The target is a DUF1367 family protein from Sphingomonadales, or possibly one domain of it: MSKIAPHHFVKTAAGFIPKSNAAREFHAKTRLGATVELKARRPRNHQHHRKLFALLGLVADNNEQFSGPEDVLVAIKAATGHGRWLKLEGATREVFMPESIAFDAMSQDEFEPFYEQAVAAVRRWWLPVGNDELEEAINAFAA

The starting design is a helical minibinder of 80 residues: MSMLEAIDRFIEAVETDDFSSEEIIEEMLALAAEIEEEGDELSREAAAIIRLFAQNYGGNKEEVLSKFPNLRDRLERDLQ

The two are predicted to dock like this:
């Protein structure tokens, strides 16, 4: 399992201070006075991430129309408007191009509303159960 | 006329007419466009679901007749 550790920083009155080991190593290797370019975003809530994948699994398990969680995610993005419909030249149908939910493409501020919209769409179209019942199932599945 | 009535007309047309698979796709997309004209969030979501169905299942008559009544029922629940 190969992962690139995130460069996490914490905001203080003095500025952004390295918090993760990767961020501390970067800071230590950077010469005093050097100019760096940073691309920053808030880290995603890991609890929401696990709950999203649990939701996708629950929908896939209860709806034979989906081959797996990936197809569910595309359907959710279509229902919630997280992508765009393309009409290719000469085609009679539109093709849906989903937006990315990777750390590089979506901040926590964007991901959190997406998760709430995903739950609502699932309840409407694929798992028409009460909100408490769905949340209980998500939590049990994510455990 | 409501989107429920539009969906019911579509289902009846697919049941009774001798549509080709491509004609069913055309009717699905026309239905989605009609529903989307309402402009509210539920209508836009319903239109997206219908377009996604056309993309993934095409004009398969058996799938339409098995799945669209369920879609209609779920919409009816949200409208009440």
């Amino acid at each position: 399992m190969s992962k690139i550790a995130p460069h996490h920083f914490v905001k203080t009155a003095a500025g952004f201070i390295p918090k993760s080991n990767a961020a501390r190593e970067f800071h230590a290797k950077t010469r005093l006075g050097a100019t760096v370019e940073l691309k920053a975003r808030r880290p995603r809530n890991h609890q929401h991430h696990r709950k999203l994948f649990a939701l996708l699994g629950l929908v896939a398990d209860n709806n034979e129309q989906f081959s797996g969680p990936e197809d569910v995610l595309v359907a959710i993005k279509a229902a919630t408007g997280h992508g765009r419909w393309l009409k290719l030249e000469g085609a009679t149908r539109e093709v849906f191009m989903p937006e990315s939910i990777a750390f590089d493409a979506m901040s926590q501020d964007e991901f959190e509303p997406f998760y709430e919209q995903a739950v609502a769409a699932v309840r409407r179209w694929w798992l028409p159960v009460g909100n408490d019942e769905l949340e209980e199932a998500i939590n049990a599945f994510a455990a | 006329m409501s989107m429920l009535e539009a969906i019911d007309r579509f289902i009846e047309a697919v049941e009774t007419d001798d549509f080709s698979s491509e004609e069913i796709i055309e009717e699905m997309l026309a239905l989605a466009a009609e529903i989307e004209e309402e402009g509210d969030e539920l209508s836009r979501e319903a239109a997206a679901i219908i377009r996604l169905f056309a993309q993934n299942y095409g004009g398969n008559k058996e799938e339409v007749l098995s799945k669209f009544p369920n879609l209609r029922d779920r919409l009816e629940r949200d409208l009440q």

The site on the target combines a helical surface, including Ala75, Arg124, Trp125 and Trp126, with the strand residues Trp85 and Phe96 and a loop running from Thr92 to Glu94. The binder lays its third helix across this site, with its second helix beside the loop and its fourth beside the target's Arg124 and Trp125.

Nothing here has been tested at the bench: the structures and all effects on binding are a model's predictions. Each round alters the parent sequence, meaning the best binder so far, and is judged against it.

Round 1 makes four swaps: glutamate in place of Ala46, phenylalanine in place of Tyr57, methionine in place of Leu75 and serine in place of Asp78. The set is predicted to be strongly deleterious and is dropped. In the parent, Ala46 rests against the target's Trp125 and Leu75 grazes it, while Tyr57 hydrogen-bonds to the backbone of the target's Gln65 and Asp78 forms a salt bridge with its Arg124. The variant has no reliable placement on the target. Crowding and lost polar bonds are both plausible causes, but no single swap can be blamed.

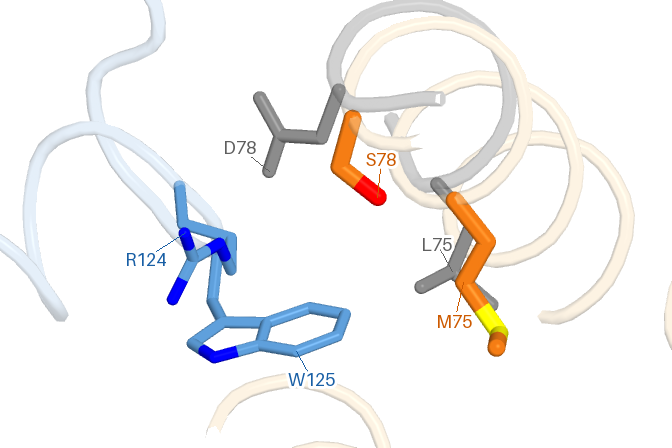
Serine in place of Asp78 and methionine in place of Leu75 are laid onto the parent's pose near Arg124 and Trp125, with old side chains gray, new ones orange and target residues blue. Dashes in these pictures mark polar contacts in a single prediction; the discussion ignores those that don't recur across predictions.

Round 2 puts arginine in place of Ile49 in the third helix. This is predicted to be deleterious, so isoleucine stays. Ile49 lies against the target's Trp125 and Trp126, whereas the arginine variant cannot be positioned with confidence. A long, charged side chain probably suits this hydrophobic patch poorly.

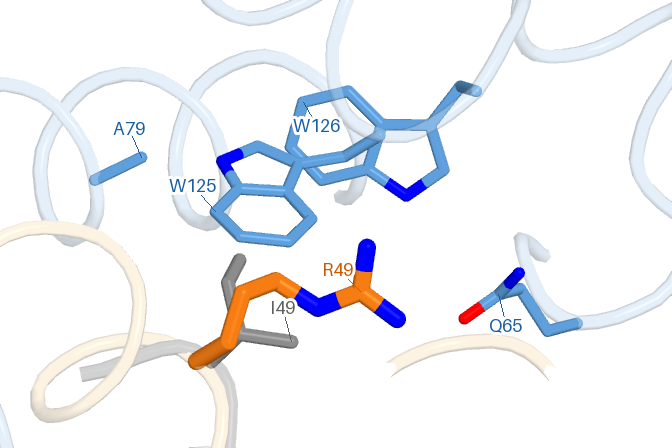
Arginine in place of Ile49, with the target's Gln65, Ala79, Trp125 and Trp126.

Round 3 tries alanine in place of Glu37 in the second helix. The swap is predicted to be beneficial and enters the parent sequence. Neither side chain has a lasting contact with the target. Elsewhere, the backbone of the binder's Tyr57 gains a hydrogen bond to the target's Arg93, but the contacts do not show how the swap helps.

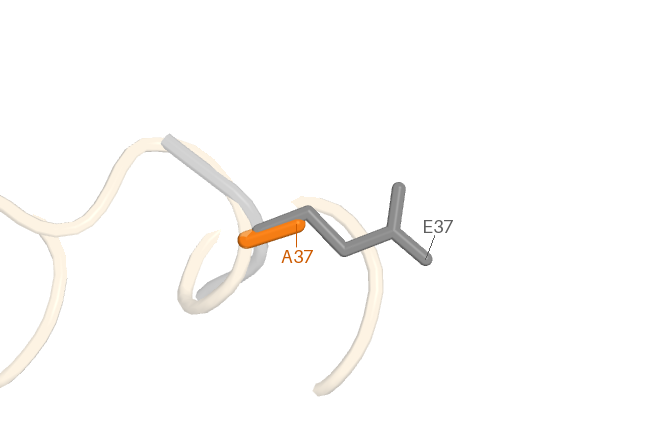
Alanine in place of Glu37, with no target residue near enough to draw.

In round 4, tyrosine in place of Leu52 is predicted to be strongly deleterious and is discarded. The leucine, in the third helix, nestles against the target's Ala75 and Trp85; with tyrosine, no dependable complex emerges. A rigid ring tipped with a hydroxyl may be too large and too polar for this space.

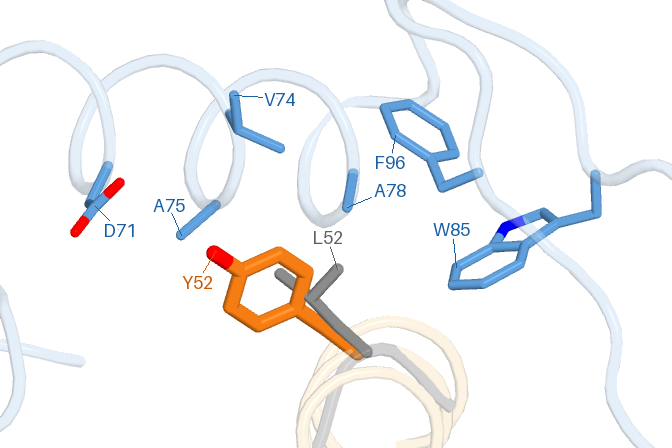
Tyrosine in place of Leu52, with the target's Asp71, Val74, Ala75, Ala78, Trp85 and Phe96.

Round 5 places isoleucine in place of Glu45, also in the third helix. The change is predicted to be strongly deleterious, and glutamate remains. Glu45 forms a salt bridge with the target's Arg124, and both hydrogen-bonds to and leans on its Trp125. Isoleucine can make neither polar bond, which may be why the variant finds no convincing pose.

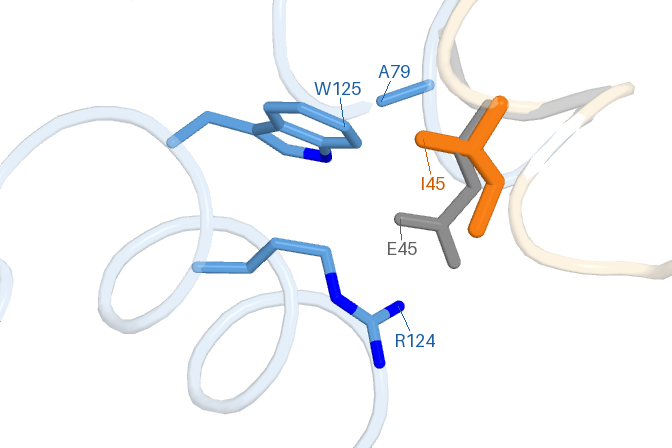
Isoleucine in place of Glu45, laid onto the parent's pose beside the target's Ala79, Arg124 and Trp125.

Round 6, with glutamine in place of Ile25, is predicted to be neutral and leaves the parent unchanged. Both residues reach from the second helix to lie along the target's Arg93, and the binder's Glu45 picks up a contact with the target's Ala79. Position 25 apparently tolerates a polar side chain.

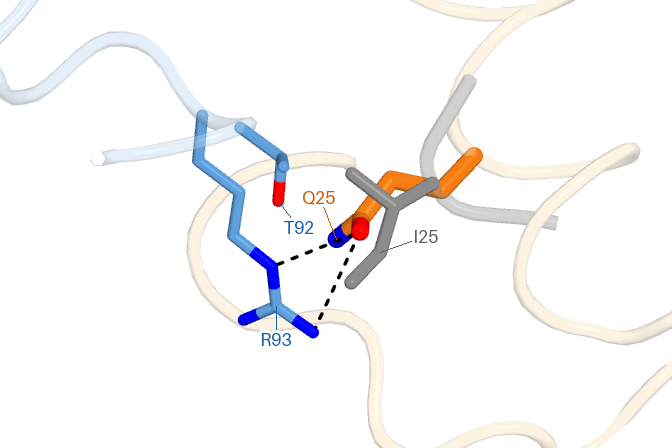
Glutamine in place of Ile25, with the target's Thr92 and Arg93.

Round 7 introduces phenylalanine in place of Leu52. It is predicted to be deleterious and is not kept. The ring retains leucine's contacts with the target's Ala75 and Trp85 and extends to its Val74 and Ala78, while the binder's Ile49 now meets the target's Ala79. Touching more is not necessarily fitting better. Since phenylalanine lacks tyrosine's hydroxyl, the bulk or shape of the ring seems to be a problem in itself.

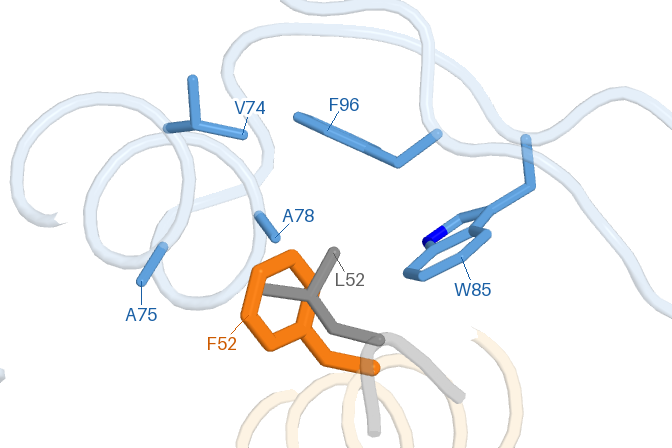
Phenylalanine in place of Leu52, with the target's Val74, Ala75, Ala78, Trp85 and Phe96.

In round 8, glycine in place of Ala48 is predicted to be beneficial, and the parent sequence takes it up. The alanine, in the third helix, only brushes the target's Ala78, Ala79 and Trp85. Glycine still skims Ala78 and Trp85, and the binder's Glu45 and Ile49 both come to rest on Ala79. Glycine usually costs a helix some stability, but here removing a methyl group may let the neighbors settle closer to the target.

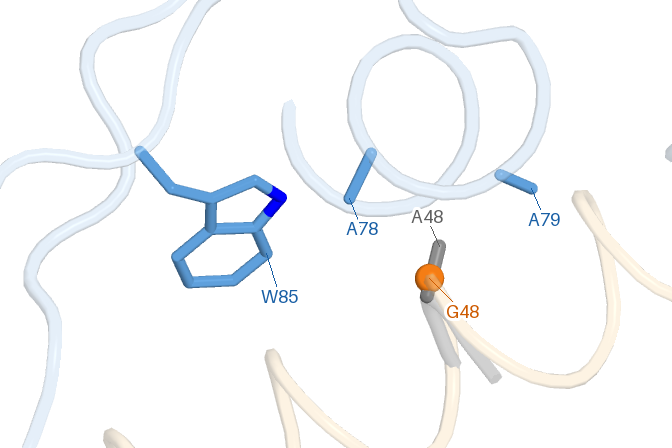
Glycine in place of Ala48, with the target's Ala78, Ala79 and Trp85.

Round 9 has valine in place of Arg51 in the third helix. This is predicted to be strongly deleterious, so arginine is retained. Arg51 lies against the target's Trp85 and forms a salt bridge with its Glu94. Short, uncharged valine is unlikely to fill either role, and the variant's placement becomes uncertain.

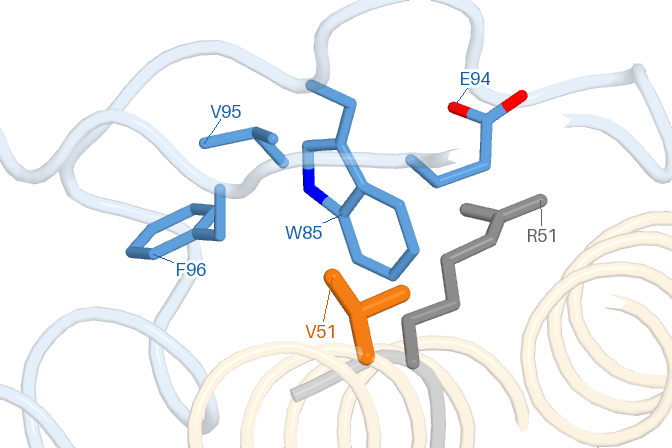
Valine in place of Arg51, with the target's Trp85, Glu94, Val95 and Phe96.

Round 10 tests isoleucine in place of Leu42, early in the third helix. The swap is predicted to be beneficial and is carried forward. Both isomers press against the target's Arg124 and Trp125, and the binder's Gln55 actually loses a contact with the target's Val95. A subtle difference in shape may matter, but the contacts leave the gain unexplained.

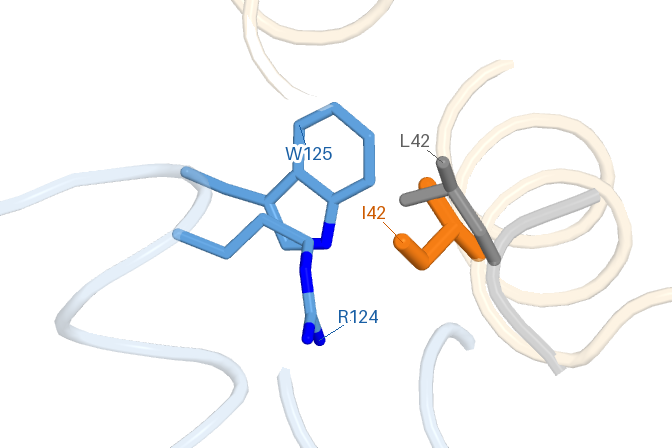
Isoleucine in place of Leu42, with the target's Arg124 and Trp125.

Glutamine in place of Leu29, in round 11, is predicted to be beneficial and joins the parent sequence. From the second helix, leucine scarcely reaches the target's Thr92. Glutamine hydrogen-bonds to the backbone of the target's Thr92 and Glu94 and lies against Glu94, while the binder's Gln55 regains its contact with Val95. A loop often leaves backbone groups exposed, and an amide can pair with them as a hydrocarbon cannot.

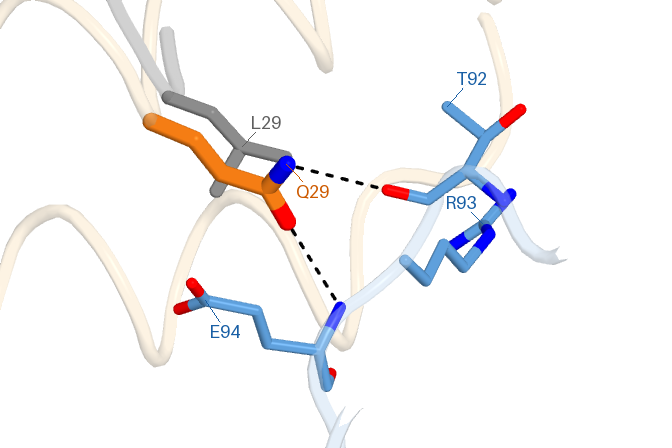
Glutamine in place of Leu29, with the target's Thr92, Arg93 and Glu94.

Round 12 combines asparagine in place of Ile42, tryptophan in place of Glu45, histidine in place of Arg51 and glutamate in place of Gln55. Together they are predicted to be strongly deleterious, and none is kept. No trustworthy pose results. The swaps remove the side chains that form salt bridges from positions 45 and 51, and make position 42 polar where it meets the target's Trp125. They also put a charge where Gln55 hydrogen-bonds to the backbone of the target's Phe96. Their separate effects cannot be told apart.

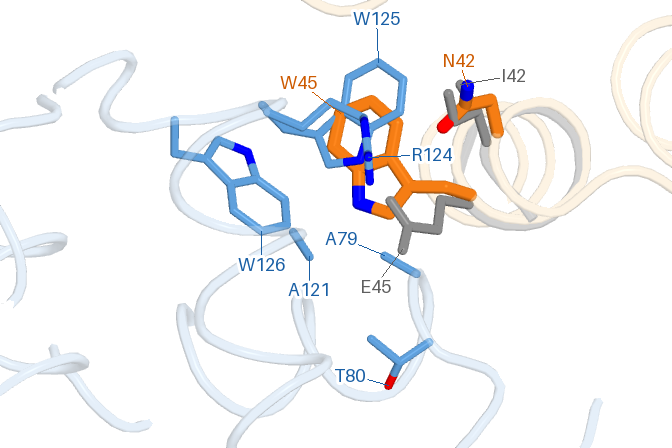
Tryptophan in place of Glu45 and asparagine in place of Ile42, laid onto the parent's pose near the target's Ala79, Thr80, Ala121, Arg124, Trp125 and Trp126.

Round 13 uses aspartate in place of Glu22 in the second helix. It is predicted to be neutral, and the parent stands. Glutamate hydrogen-bonds to the target's Thr92, whereas the shorter aspartate simply touches it; the backbone of the binder's Ala54 gains a hydrogen bond to the target's Arg93. The bond to Thr92 appears dispensable.

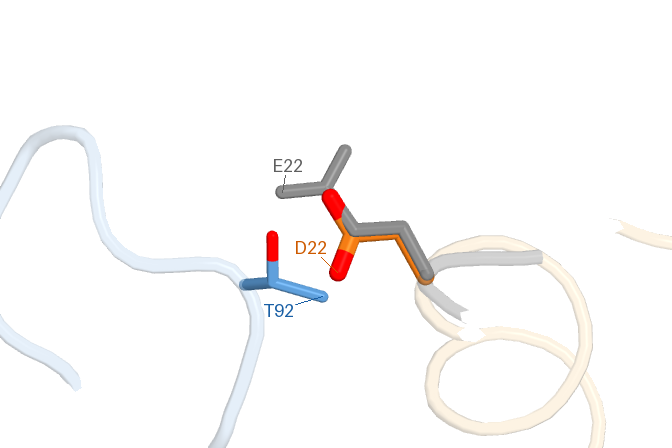
Aspartate in place of Glu22, with the target's Thr92.

Round 14 brings together glutamate in place of Ser21, aspartate in place of Glu22, lysine in place of Glu38 and isoleucine in place of Leu75. The combination is predicted to be beneficial, and all four enter the parent sequence. Ser21 has no stable contact, but Glu21 forms a salt bridge with the target's Arg93. Asp22 again trades a hydrogen bond for simple contact with the target's Thr92, position 38 stays clear of the target, and Ile75 rests on its Trp125 as leucine did. The new salt bridge is an attractive explanation, but only Asp22 has been tried alone, so the credit belongs to the group.

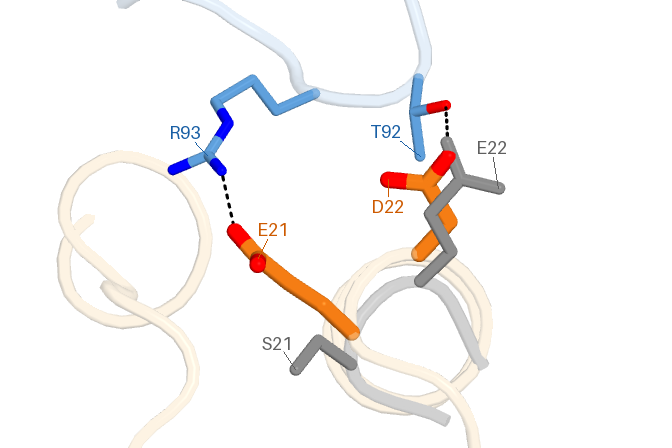
Glutamate in place of Ser21 and aspartate in place of Glu22, with the target's Thr92 and Arg93.

Round 15 returns to phenylalanine in place of Leu52. In this background it is predicted to be strongly deleterious, and leucine stays. Leucine by now reaches the target's Val74, Ala75, Ala78 and Trp85, so the ring adds no partner. Meanwhile the binder's Glu21 loses its salt bridge with Arg93, its Ile42 parts from Trp125, and its Glu45 from Ala79. The ring may be wedging the surfaces apart.

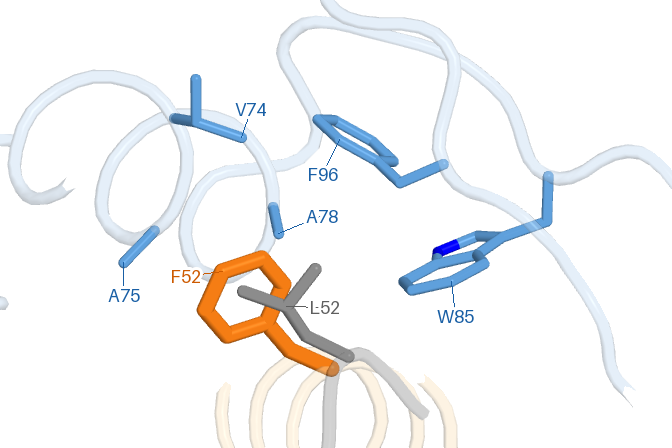
Phenylalanine in place of Leu52, with the target's Val74, Ala75, Ala78, Trp85 and Phe96.

In round 16, threonine in place of Glu45 is predicted to be strongly deleterious and is set aside. Glutamate's bonds to the target's Arg124 and Trp125 and its contact with Ala79 give way to an unresolved pose. Threonine is polar but probably too short to span the gap, and like isoleucine it branches close to the backbone.

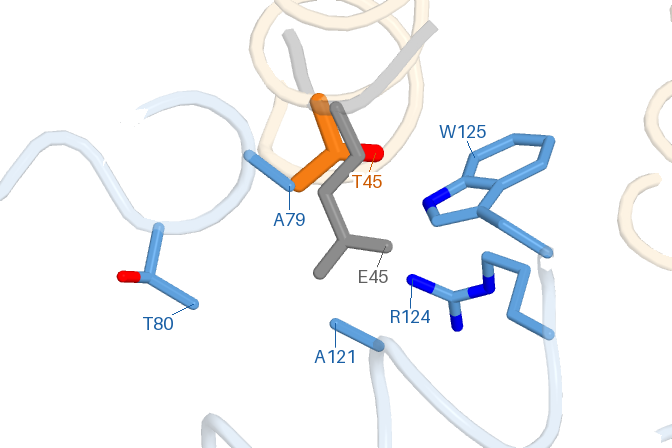
Threonine in place of Glu45, with the target's Ala79, Thr80, Ala121, Arg124 and Trp125.

Round 17 puts alanine in place of Glu62 in the fourth helix. The swap is predicted to be neutral and is not adopted. Neither residue engages the target consistently, so little is at stake.

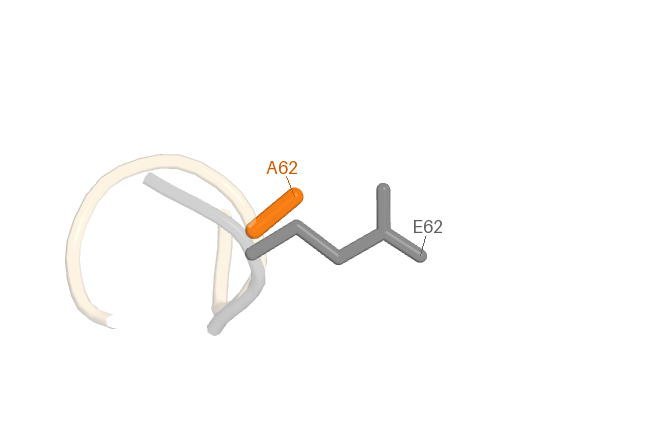
Alanine in place of Glu62, with no target residue within drawing range.

Serine in place of Pro69, in round 18, is also predicted to be neutral, and proline remains. Removing a proline can ease strain in a helix, but this fourth-helix position holds no contact with the target either way.

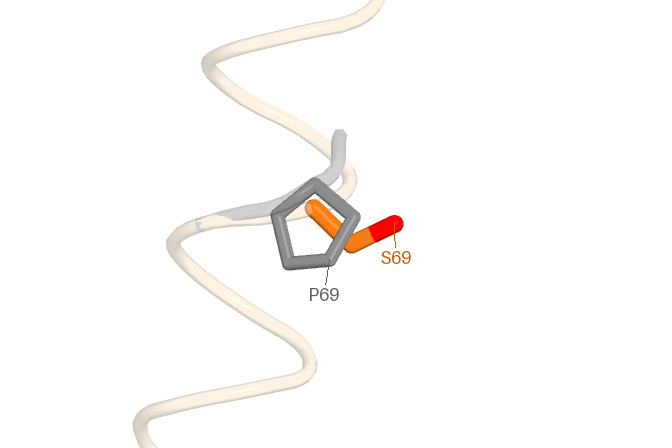
Serine in place of Pro69, with no target residue close enough to show.

Round 19 tries glutamine in place of Glu45. This is predicted to be neutral, so the parent keeps glutamate. Glutamine preserves the contacts with the target's Ala79 and Trp125, including the hydrogen bond to Trp125, and replaces the salt bridge to Arg124 with a hydrogen bond. Set beside isoleucine and threonine, it suggests that reach and hydrogen bonding matter more here than charge.

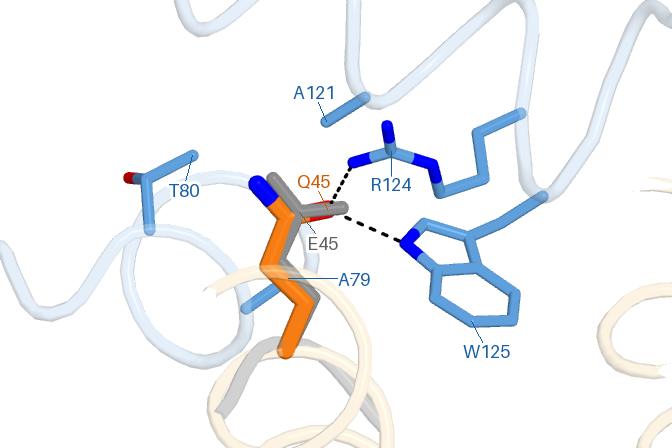
Glutamine in place of Glu45, with the target's Ala79, Thr80, Ala121, Arg124 and Trp125.

The best design is the parent sequence established in round 14: MSMLEAIDRFIEAVETDDFSEDEIIEEMQALAAEIEAKGDEISREAAGIIRLFAQNYGGNKEEVLSKFPNLRDRIERDLQ

It carries Glu21, Asp22, Gln29, Ala37, Lys38, Ile42, Gly48 and Ile75. It is predicted to be a large improvement on the start, with a confidently modelled interface.

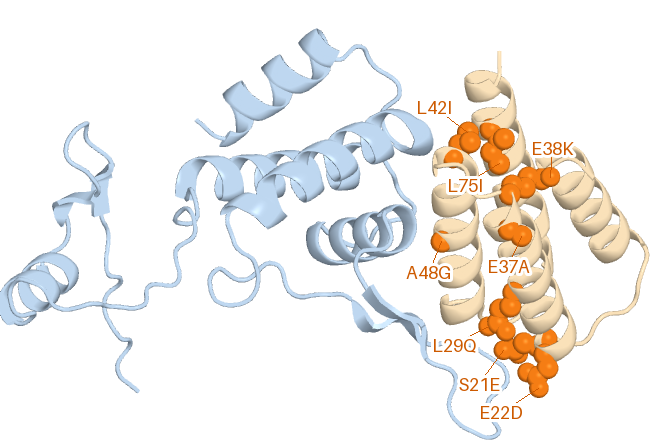
The whole final complex, with the target pale blue, the binder pale orange and side chains that differ from the start as orange spheres.

The predictions favor a binder whose third helix fits the target closely, with aliphatic side chains at 42, 49 and 52. Ile42 and Ile49 meet the target's Trp125, and Leu52 sits between its Ala75 and Trp85. Glycine is preferred to alanine at 48. Position 45 needs a long hydrogen-bonding side chain, glutamate or glutamine, for the target's Arg124 and Trp125, and position 51 favors arginine for its Trp85 and Glu94.

At the target's loop, the predictions favor glutamine at 29 to pair with the backbone. The binder's Glu21, Gln55 and Asp78 add polar bonds to the target's Arg93, Phe96 and Arg124 respectively, though none has been tested alone. The swaps to avoid are aromatic rings at 52, arginine at 49, and short branched side chains at 45 or 51.